Editing a nanobody against a DUF4258 domain-containing protein

The target, a DUF4258 domain-containing protein from Chroococcales (possibly one domain of it): MKEVRFSEHSRIKLNLLSARGIFITPEFILETVQFPDKIEISEDNKRIAQKKFNDNLVIRVVYREFSAFFLIITLYPGRISRYEQDTL

The starting binder, a nanobody of 122 residues: QVQLVESGGGSVQPGGSLRLSCVVSGYTISLLDMGWFRQVPGKGLEWVSGIITDVSLTYYADSVKGRFTISQDNAKNTVYLQMNSLKPEDTAMYYCAAGDLSGIYPRDYDYWGKGTQVTVSS

The predicted pose of the binder on its target:
Amino acid sequence: MKEVRFSEHSRIKLNLLSARGIFITPEFILETVQFPDKIEISEDNKRIAQKKFNDNLVIRVVYREFSAFFLIITLYPGRISRYEQDTL
Amino acid sequence: QVQLVESGGGSVQPGGSLRLSCVVSGYTISLLDMGWFRQVPGKGLEWVSGIITDVSLTYYADSVKGRFTISQDNAKNTVYLQMNSLKPEDTAMYYCAAGDLSGIYPRDYDYWGKGTQVTVSS
């Protein structure tokens, strides 16, 4: 599919998370953007794709779509209890 | 080390407003997820609001939604909680917290301030 590019901020975030034991592969980020469990549209044509990462966490990926690529702006883990409340 | 210092608490009548500040040192807030908790004596900590600082995404507990606004000033390394339309039920010690996870539980946060008291009474 489209190429995925990472902002400098998103690379810094991945390194910080890795140093704290949260290892998110580029492949998982690509799967999250292409096949999200949930997607939100935010300001400035940004999208937030969410995918379950493990039993406790989801990963939320903030990105923008261009004709030739996806730009990953940032990402962050979140508690499932906060973000997987479909009935709430 | 990372330190969080809250300020801006005080006494106010119902319907009044206060703005809390949380100044962070030892780390850049744009690399942290920040939150506000509050505690009424004899009860546990209650999550109030959170902000994902790198994209300025804000979240609120239902009890404060529409009345409280969390914001950030990266130049001052500070997070704010604007509290409007205050009610007696908002009386509590307010704590600023920071961590790597976007969560609503105290255990999701690694760094804590010492708190600032907010009292709403007529």

The target site combines helix and strand surfaces. One helical stretch presents His9, Ile12, Lys13, Leu16, Leu17 and Arg20, and another Arg82 and Tyr83. The strands contribute Ile48, Leu57, Arg60, Ile73, Thr74 and the segment from Tyr76 to Arg79. Numbering is sequential along each chain and follows no antibody scheme.

All structures and outcomes are computed rather than measured, with each effect judged by comparing modelled interfaces. The starting nanobody, which has no reliable placement on the target, is the first running best.

Design 1. Leu31Trp, in the binder's CDR1 loop, leaves predicted affinity about the same. The nanobody cannot be placed reliably with either leucine or the larger tryptophan, so there are no contacts to compare. The edit is not kept.

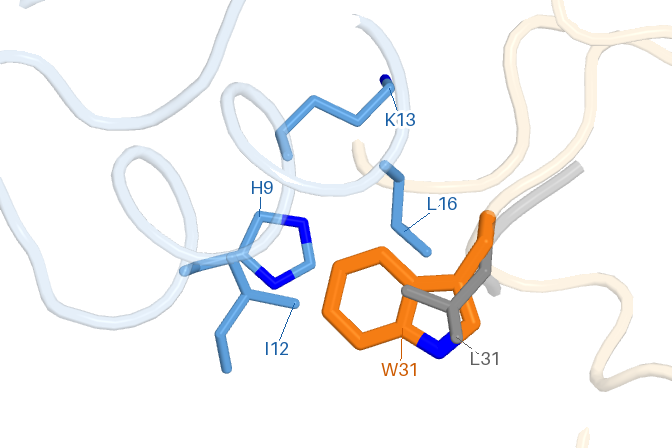
Leu31Trp, with the old side chain gray, the new one orange, and target His9, Ile12, Lys13 and Leu16 blue. The close-ups each come from a single predicted structure, whose polar contacts are dashed; a bond that most other predictions lack is treated as absent in the text.

Design 2. With Tyr111Ile in CDR3, the nanobody is predicted to bind worse. A branched aliphatic group replaces an aromatic ring and its hydroxyl, but neither version has a dependable pose to explain the loss. The starting sequence remains the running best.

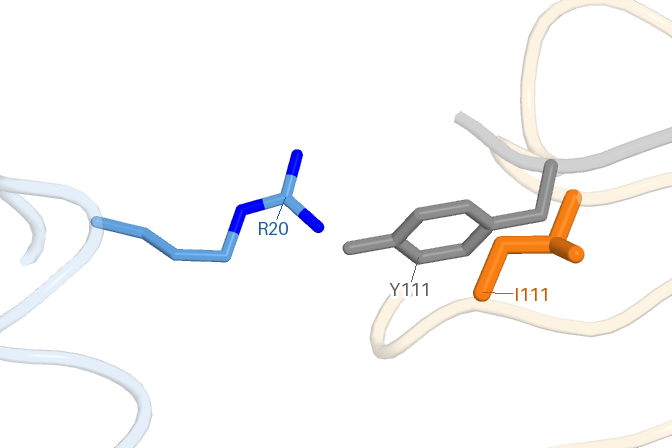
Tyr111Ile with target Arg20.

Design 3. Asp54Tyr and Leu57Ile in CDR2, together with Asp100Val in CDR3, are predicted to be advantageous, and a defined pose emerges. Tyr54 lies against target His9, Ile73 and Thr74, Val100 meets target Leu16 and Leu17, and Ile57 only grazes target Ile48 and Tyr76. Replacing carboxylates probably makes these surfaces easier to bury, although this comparison cannot divide the credit. All three edits enter the running best.

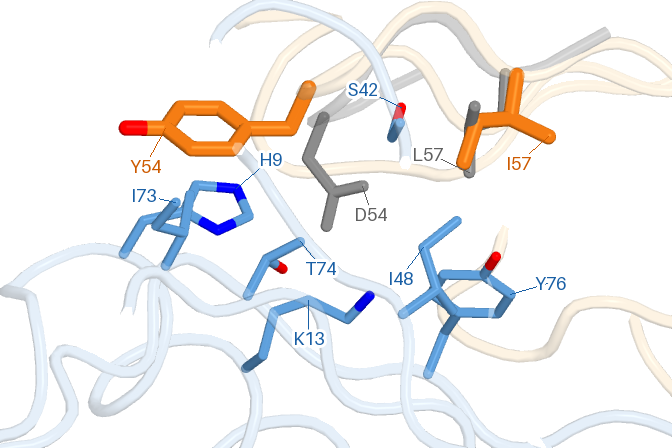
Asp54Tyr and Leu57Ile with target residues including His9, Ile48, Ile73, Thr74 and Tyr76.

Design 4. Arg107Asn in CDR3 is predicted to be tolerated, with no clear change. It removes a positive charge near target Arg79 and keeps the backbone hydrogen bond to target Arg20. The neighbouring like charges apparently cost little, and the running best retains Arg107.

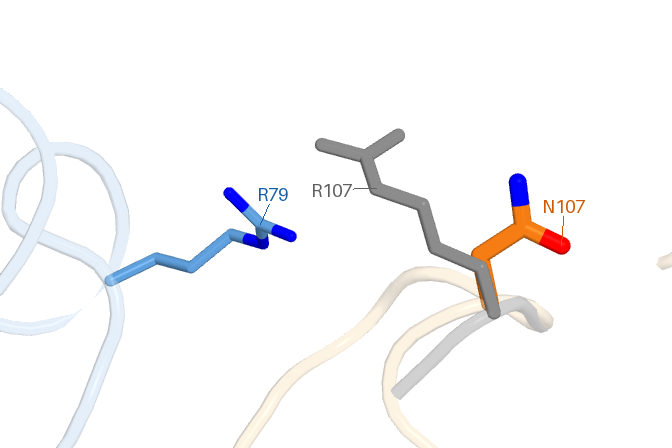
Arg107Asn with target Arg79.

Design 5. Ile52Glu in CDR2 makes predicted affinity far higher. Isoleucine simply rests on target Tyr76, whereas glutamate forms a salt bridge with target Arg60 and lies against Tyr76 and Tyr83, hydrogen bonding to both. A carboxylate seems well matched to this cluster of positive charge and hydroxyls.

Elsewhere, binder Ser30, Leu31 and Val55 gain contacts with target His9, Lys13 and Ile48, respectively. Binder Asp33 loses its salt bridge to target Lys13, and binder Trp47 and Tyr59 lose contact with target Arg82 and Tyr83, respectively. This design becomes the running best.

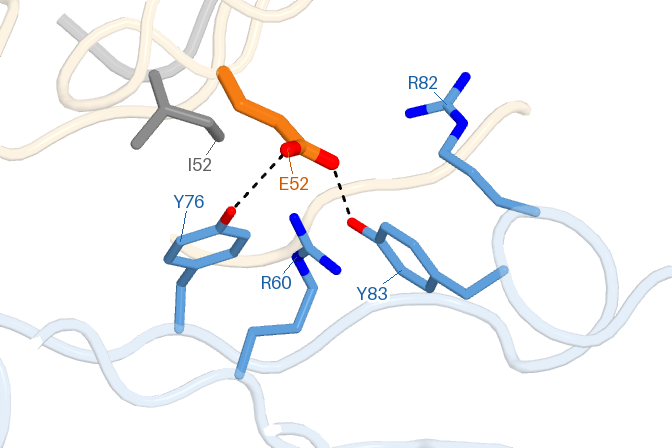
Ile52Glu with target Arg60, Tyr76, Arg82 and Tyr83.

Design 6. Tyr27Glu, Tyr54Arg and Ser102Leu, one in each CDR, give a nanobody predicted to bind far worse, with no reliable pose. In the running best, Tyr27 covers target Leu16, and Tyr54 hydrogen bonds to target Lys46. Ser102 pairs its backbone with target Pro77 and Arg79 and hydrogen bonds to Arg82 and Tyr83. New charge or bulk could upset any of these, and the edits are dropped.

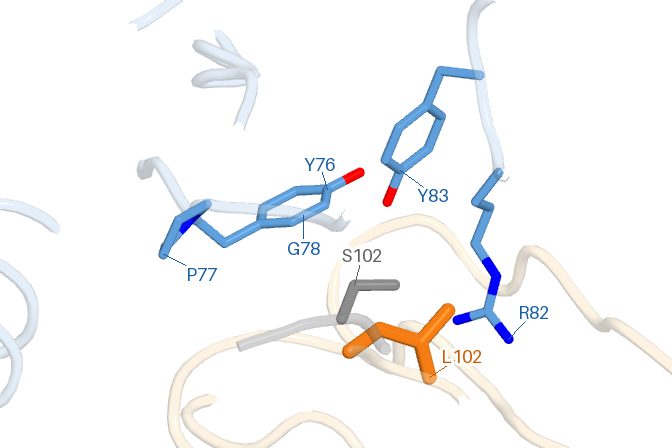
Ser102Leu laid onto the earlier design's pose, with target Tyr76, Pro77, Gly78, Arg82 and Tyr83.

Design 7. Asp33Trp in CDR1, Tyr59Leu in CDR2 and Arg107Asn in CDR3 lower predicted affinity. Trp33 makes fuller contact with target Tyr76, and Leu59 reaches target Tyr83 as well as Arg82, but position 107 lets go of target Arg20. The salt bridge from binder Glu52 to target Arg60 also disappears, as do CDR1 contacts with target His9 and Lys13. The added packing seems not to repay these losses, and none of the edits is kept.

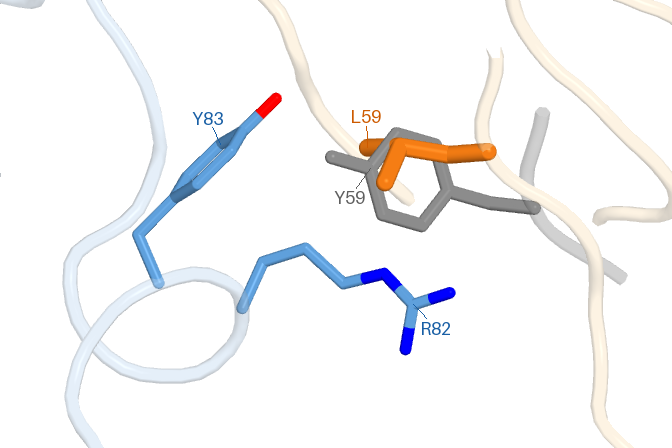
Tyr59Leu with target Arg82 and Tyr83.

Design 8. Gly103Glu in CDR3 is predicted to be severely damaging and is discarded. Glycine only brushes target Arg79 and Arg82, which might look like partners for an acid, yet with glutamate the nanobody has no dependable placement. The loop may need glycine's small size or backbone freedom.

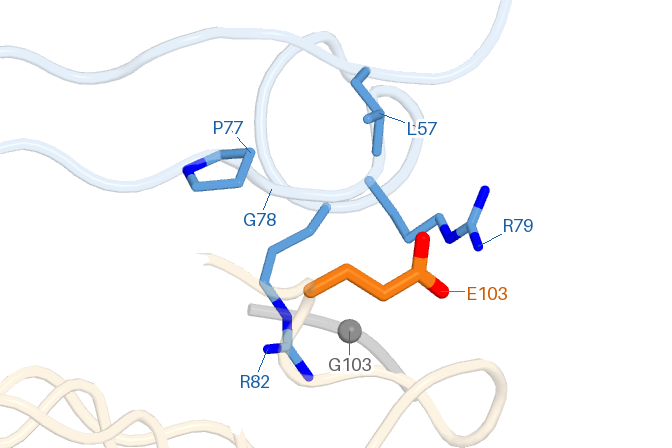
Gly103Glu laid onto the earlier design's pose, with target Leu57, Pro77, Gly78, Arg79 and Arg82.

Design 9. With Glu52Ile and Tyr54Asp, which restore starting residues in CDR2, plus Gly103Ser, predicted affinity is lower. Ile52 still touches target Tyr76 but has none of glutamate's polar bonds. Asp54 gives up target Ile73 while gaining hydrogen bonds to His9 and Thr74 and a salt bridge with Lys13, and Ser103 makes a backbone hydrogen bond to target Arg82. These gains apparently cannot offset the losses, which include the hold of binder Ser30 and Leu31 on target His9. The running best stands.

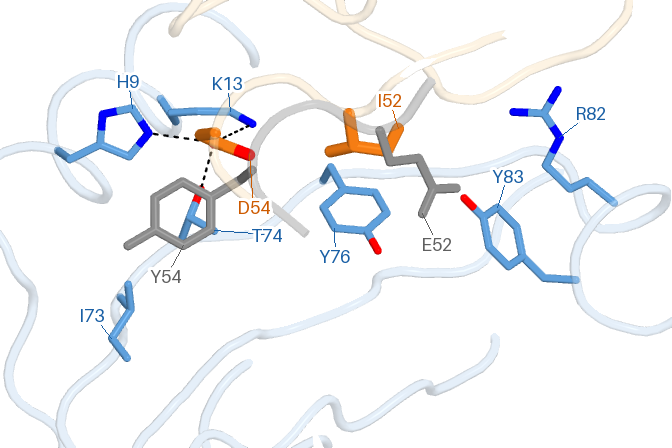
Tyr54Asp and Glu52Ile with target residues including His9, Lys13, Thr74, Tyr76 and Tyr83.

Design 10. Gly103Arg yields a nanobody predicted to bind far worse, and glycine stays. Its light contact with target Arg79 and Arg82 gives way to an uncertain pose. Repulsion could contribute, but glutamate is similarly damaging in the model, so size or backbone geometry is the likelier shared cause.

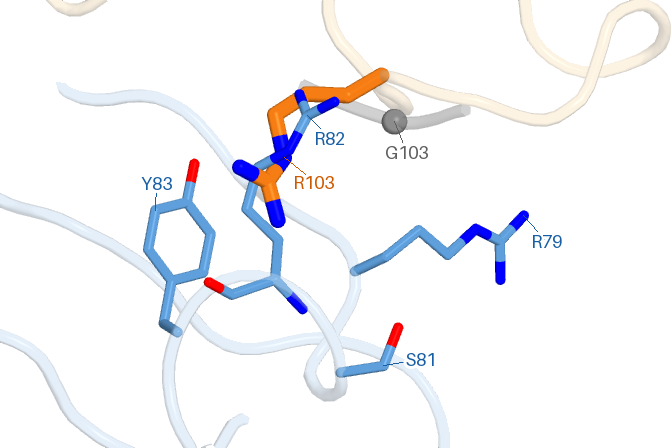
Gly103Arg laid onto the earlier design's pose, with target Arg79, Ser81, Arg82 and Tyr83.

Design 11. Leu101Gln in CDR3 is predicted to be damaging. Leucine sits against target Leu57 and Pro77, while glutamine keeps only Pro77. Other contacts rearrange: binder Glu52 gains a salt bridge to target Arg82, but binder Ser102 and Arg107 lose hydrogen bonds to target Arg82 and Arg20. A polar amide probably suits this nonpolar patch poorly, and Leu101 is retained.

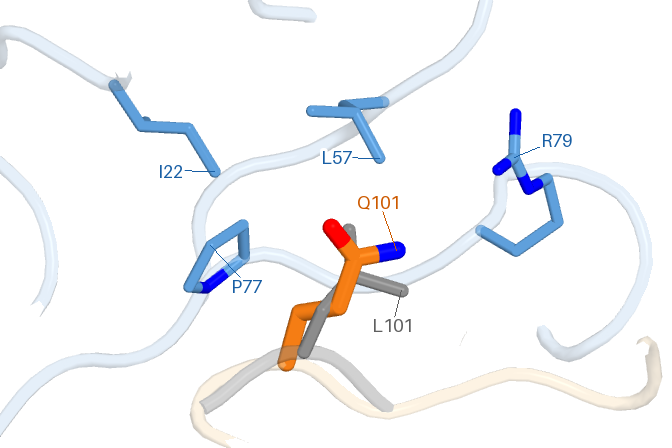
Leu101Gln with target Ile22, Leu57, Pro77 and Arg79.

Design 12. Combining Tyr27Phe and Asp33Glu in CDR1 with Ser102Asp in CDR3 makes predicted affinity much lower. Phe27 keeps target Leu16, Glu33 forms a salt bridge with target Lys13, and Asp102 forms one with target Arg82 while preserving the backbone pairing. However, binder Ser30 loses a hydrogen bond to target His9, and binder Val100 slips off target Leu16. The contacts do not readily explain so large a drop or single out one edit. The combination is set aside.

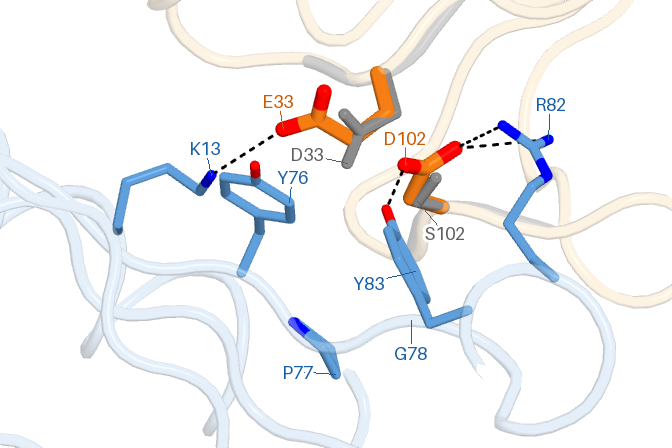
Ser102Asp and Asp33Glu with target Lys13, Tyr76, Pro77, Gly78, Arg82 and Tyr83.

Design 13. Glu52Ile, Tyr54Ser and Val55Ile, all in CDR2, are predicted to be strongly damaging. Position 52 loses its polar bonds to target Arg60, Tyr76 and Tyr83, and Ser54 scarcely reaches target His9 and Thr74, which the tyrosine covered. Position 55 shifts from target Ile48 to Val62 and Tyr76. Losing the carboxylate and the ring together plausibly loosens the whole loop. Nothing is carried forward.

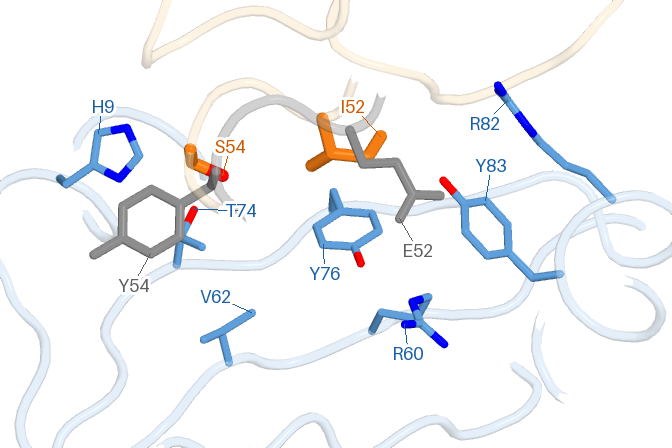
Glu52Ile and Tyr54Ser with target residues including His9, Arg60, Thr74, Tyr76 and Tyr83.

Design 14. With Asp33Glu alone, the nanobody is predicted to bind better. Aspartate only skims target Tyr76, while glutamate settles against it and forms a salt bridge with target Lys13. Binder Leu101 also gains target Gly78. The extra methylene probably supplies the reach to recover the bridge lost in design 5, and Glu33 joins the running best. This suggests that the drop in design 12 arises from Tyr27Phe, Ser102Asp or the way the edits combine.

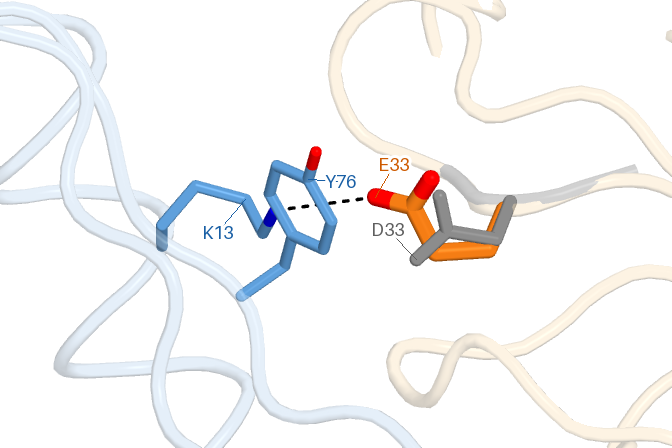
Asp33Glu with target Lys13 and Tyr76.

Design 15. Ser102Trp sharply lowers predicted affinity. The backbone still pairs with target Pro77 and Arg79, but the indole leans on target Arg82 and Tyr83 without serine's hydrogen bonds, and contact with target Tyr76 is lost. Binder Leu101 also leaves target Gly78. A small hydroxyl seems to fit here better than a large ring, and serine stays.

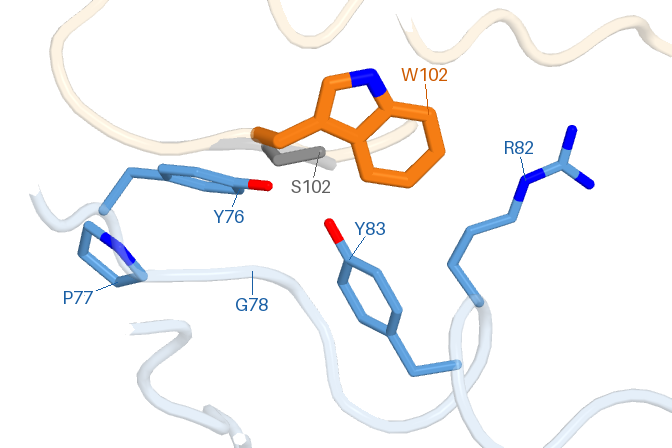
Ser102Trp with target Tyr76, Pro77, Gly78, Arg82 and Tyr83.

Design 16. Val100Asp, a return to the starting residue, is predicted to be very damaging. Valine contacts target Leu16, Leu17 and Arg20. Aspartate gains a salt bridge to Arg20 but loses Leu16, and binder Arg107 loses its backbone hydrogen bond to that same arginine. Covering the leucines appears to be worth more than the new charge pair. This isolates one edit from design 3 and supports Val100, which is kept.

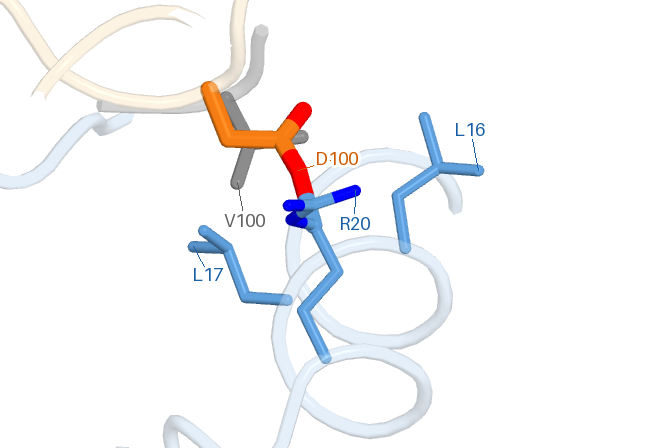
Val100Asp with target Leu16, Leu17 and Arg20.

Design 17. The Ser102Glu nanobody is predicted to bind worse. Glutamate forms a salt bridge with target Arg82 but gives up the backbone pairing with target Pro77 and Arg79 and the contacts with Tyr76 and Tyr83. Binder Glu52 also loses its bridge to target Arg60. Accommodating the longer side chain may pull the loop off the strand. The running best is unchanged.

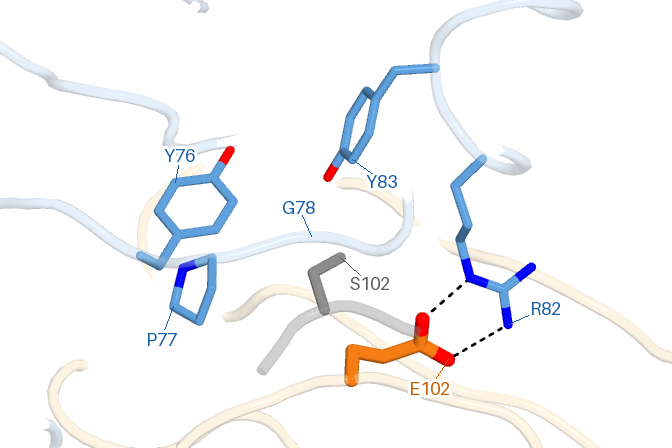
Ser102Glu with target Tyr76, Pro77, Gly78, Arg82 and Tyr83.

Design 18. After Gly103Pro, predicted affinity is far lower. Proline keeps the backbone hydrogen bond to target Arg82 that glycine now makes, but neighbouring Ser102 loses its bonds to target Arg79 and Arg82. The rigid ring probably distorts the loop, consistent with a need for glycine's flexibility. The edit is rejected.

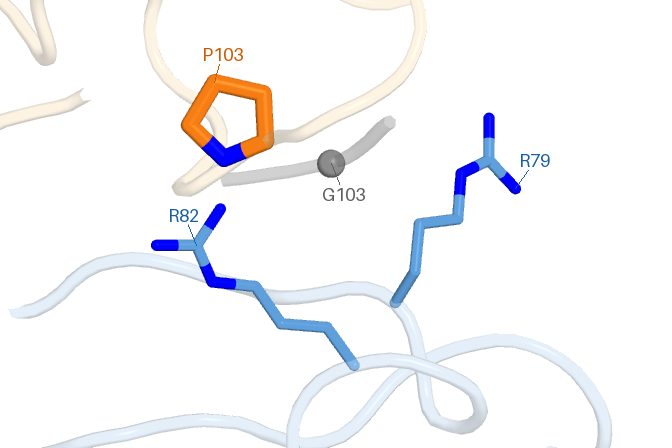
Gly103Pro with target Arg79 and Arg82.

Design 19. Leu31Asp in CDR1, with Val100Phe and Asp108Trp in CDR3, gives a nanobody predicted to bind much worse, and its placement becomes unreliable. The edits put charge where Leu31 meets target His9, Ile12 and Lys13, add bulk where Val100 meets the target helix, and remove the acid paired with target Arg79. Any of these could contribute, and none is adopted.

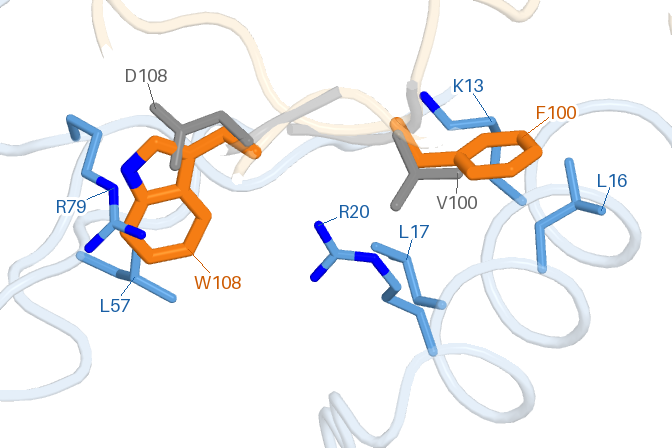
Val100Phe and Asp108Trp laid onto the earlier design's pose, with target residues including Leu16, Leu17, Arg20 and Arg79.

The overall best is design 14: QVQLVESGGGSVQPGGSLRLSCVVSGYTISLLEMGWFRQVPGKGLEWVSGIETYVSITYYADSVKGRFTISQDNAKNTVYLQMNSLKPEDTAMYYCAAGVLSGIYPRDYDYWGKGTQVTVSS

It carries Asp33Glu, Ile52Glu, Asp54Tyr, Leu57Ile and Asp100Val, has a confidently modelled interface, and is predicted to bind far better than the start.

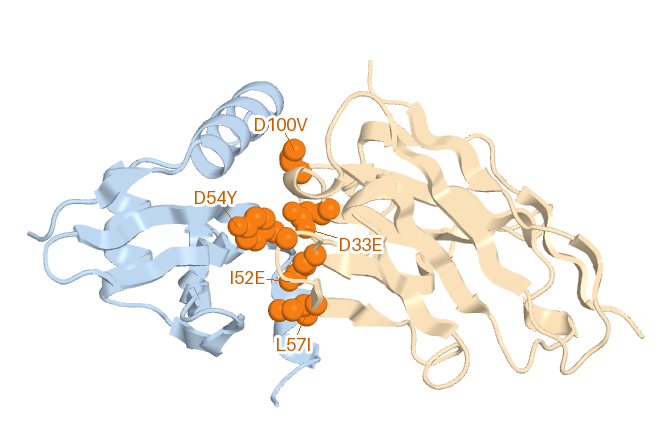
The whole final complex, with the target pale blue, the binder pale orange, and side chains that differ from the start as orange spheres.

Against this target, the predictions favor acids placed where they can reach specific partners. Binder Glu52 engages target Arg60, Tyr76 and Tyr83, and binder Glu33 reaches target Lys13, each supported by a single edit. Binder Asp108 and Asp110 also pair with target Arg79 and Arg20, though neither is tested alone.

The nonpolar patches are predicted to prefer nonpolar cover: binder Val100 on target Leu16 and Leu17, and binder Leu101 on target Leu57 and Pro77. Binder Tyr54 and Leu31 appear to do similar work around target His9, but their evidence is less direct. Along the target strand from Tyr76 to Arg79, the predictions favor a small hydrogen-bonding serine at binder position 102, followed by glycine at 103.

They disfavor bulk or charge at binder positions 102 and 103, proline at 103, and polar replacements at 100 and 101. Although the site is rich in positive charge, a new salt bridge is expected to help only when the surrounding packing and backbone hydrogen bonds survive.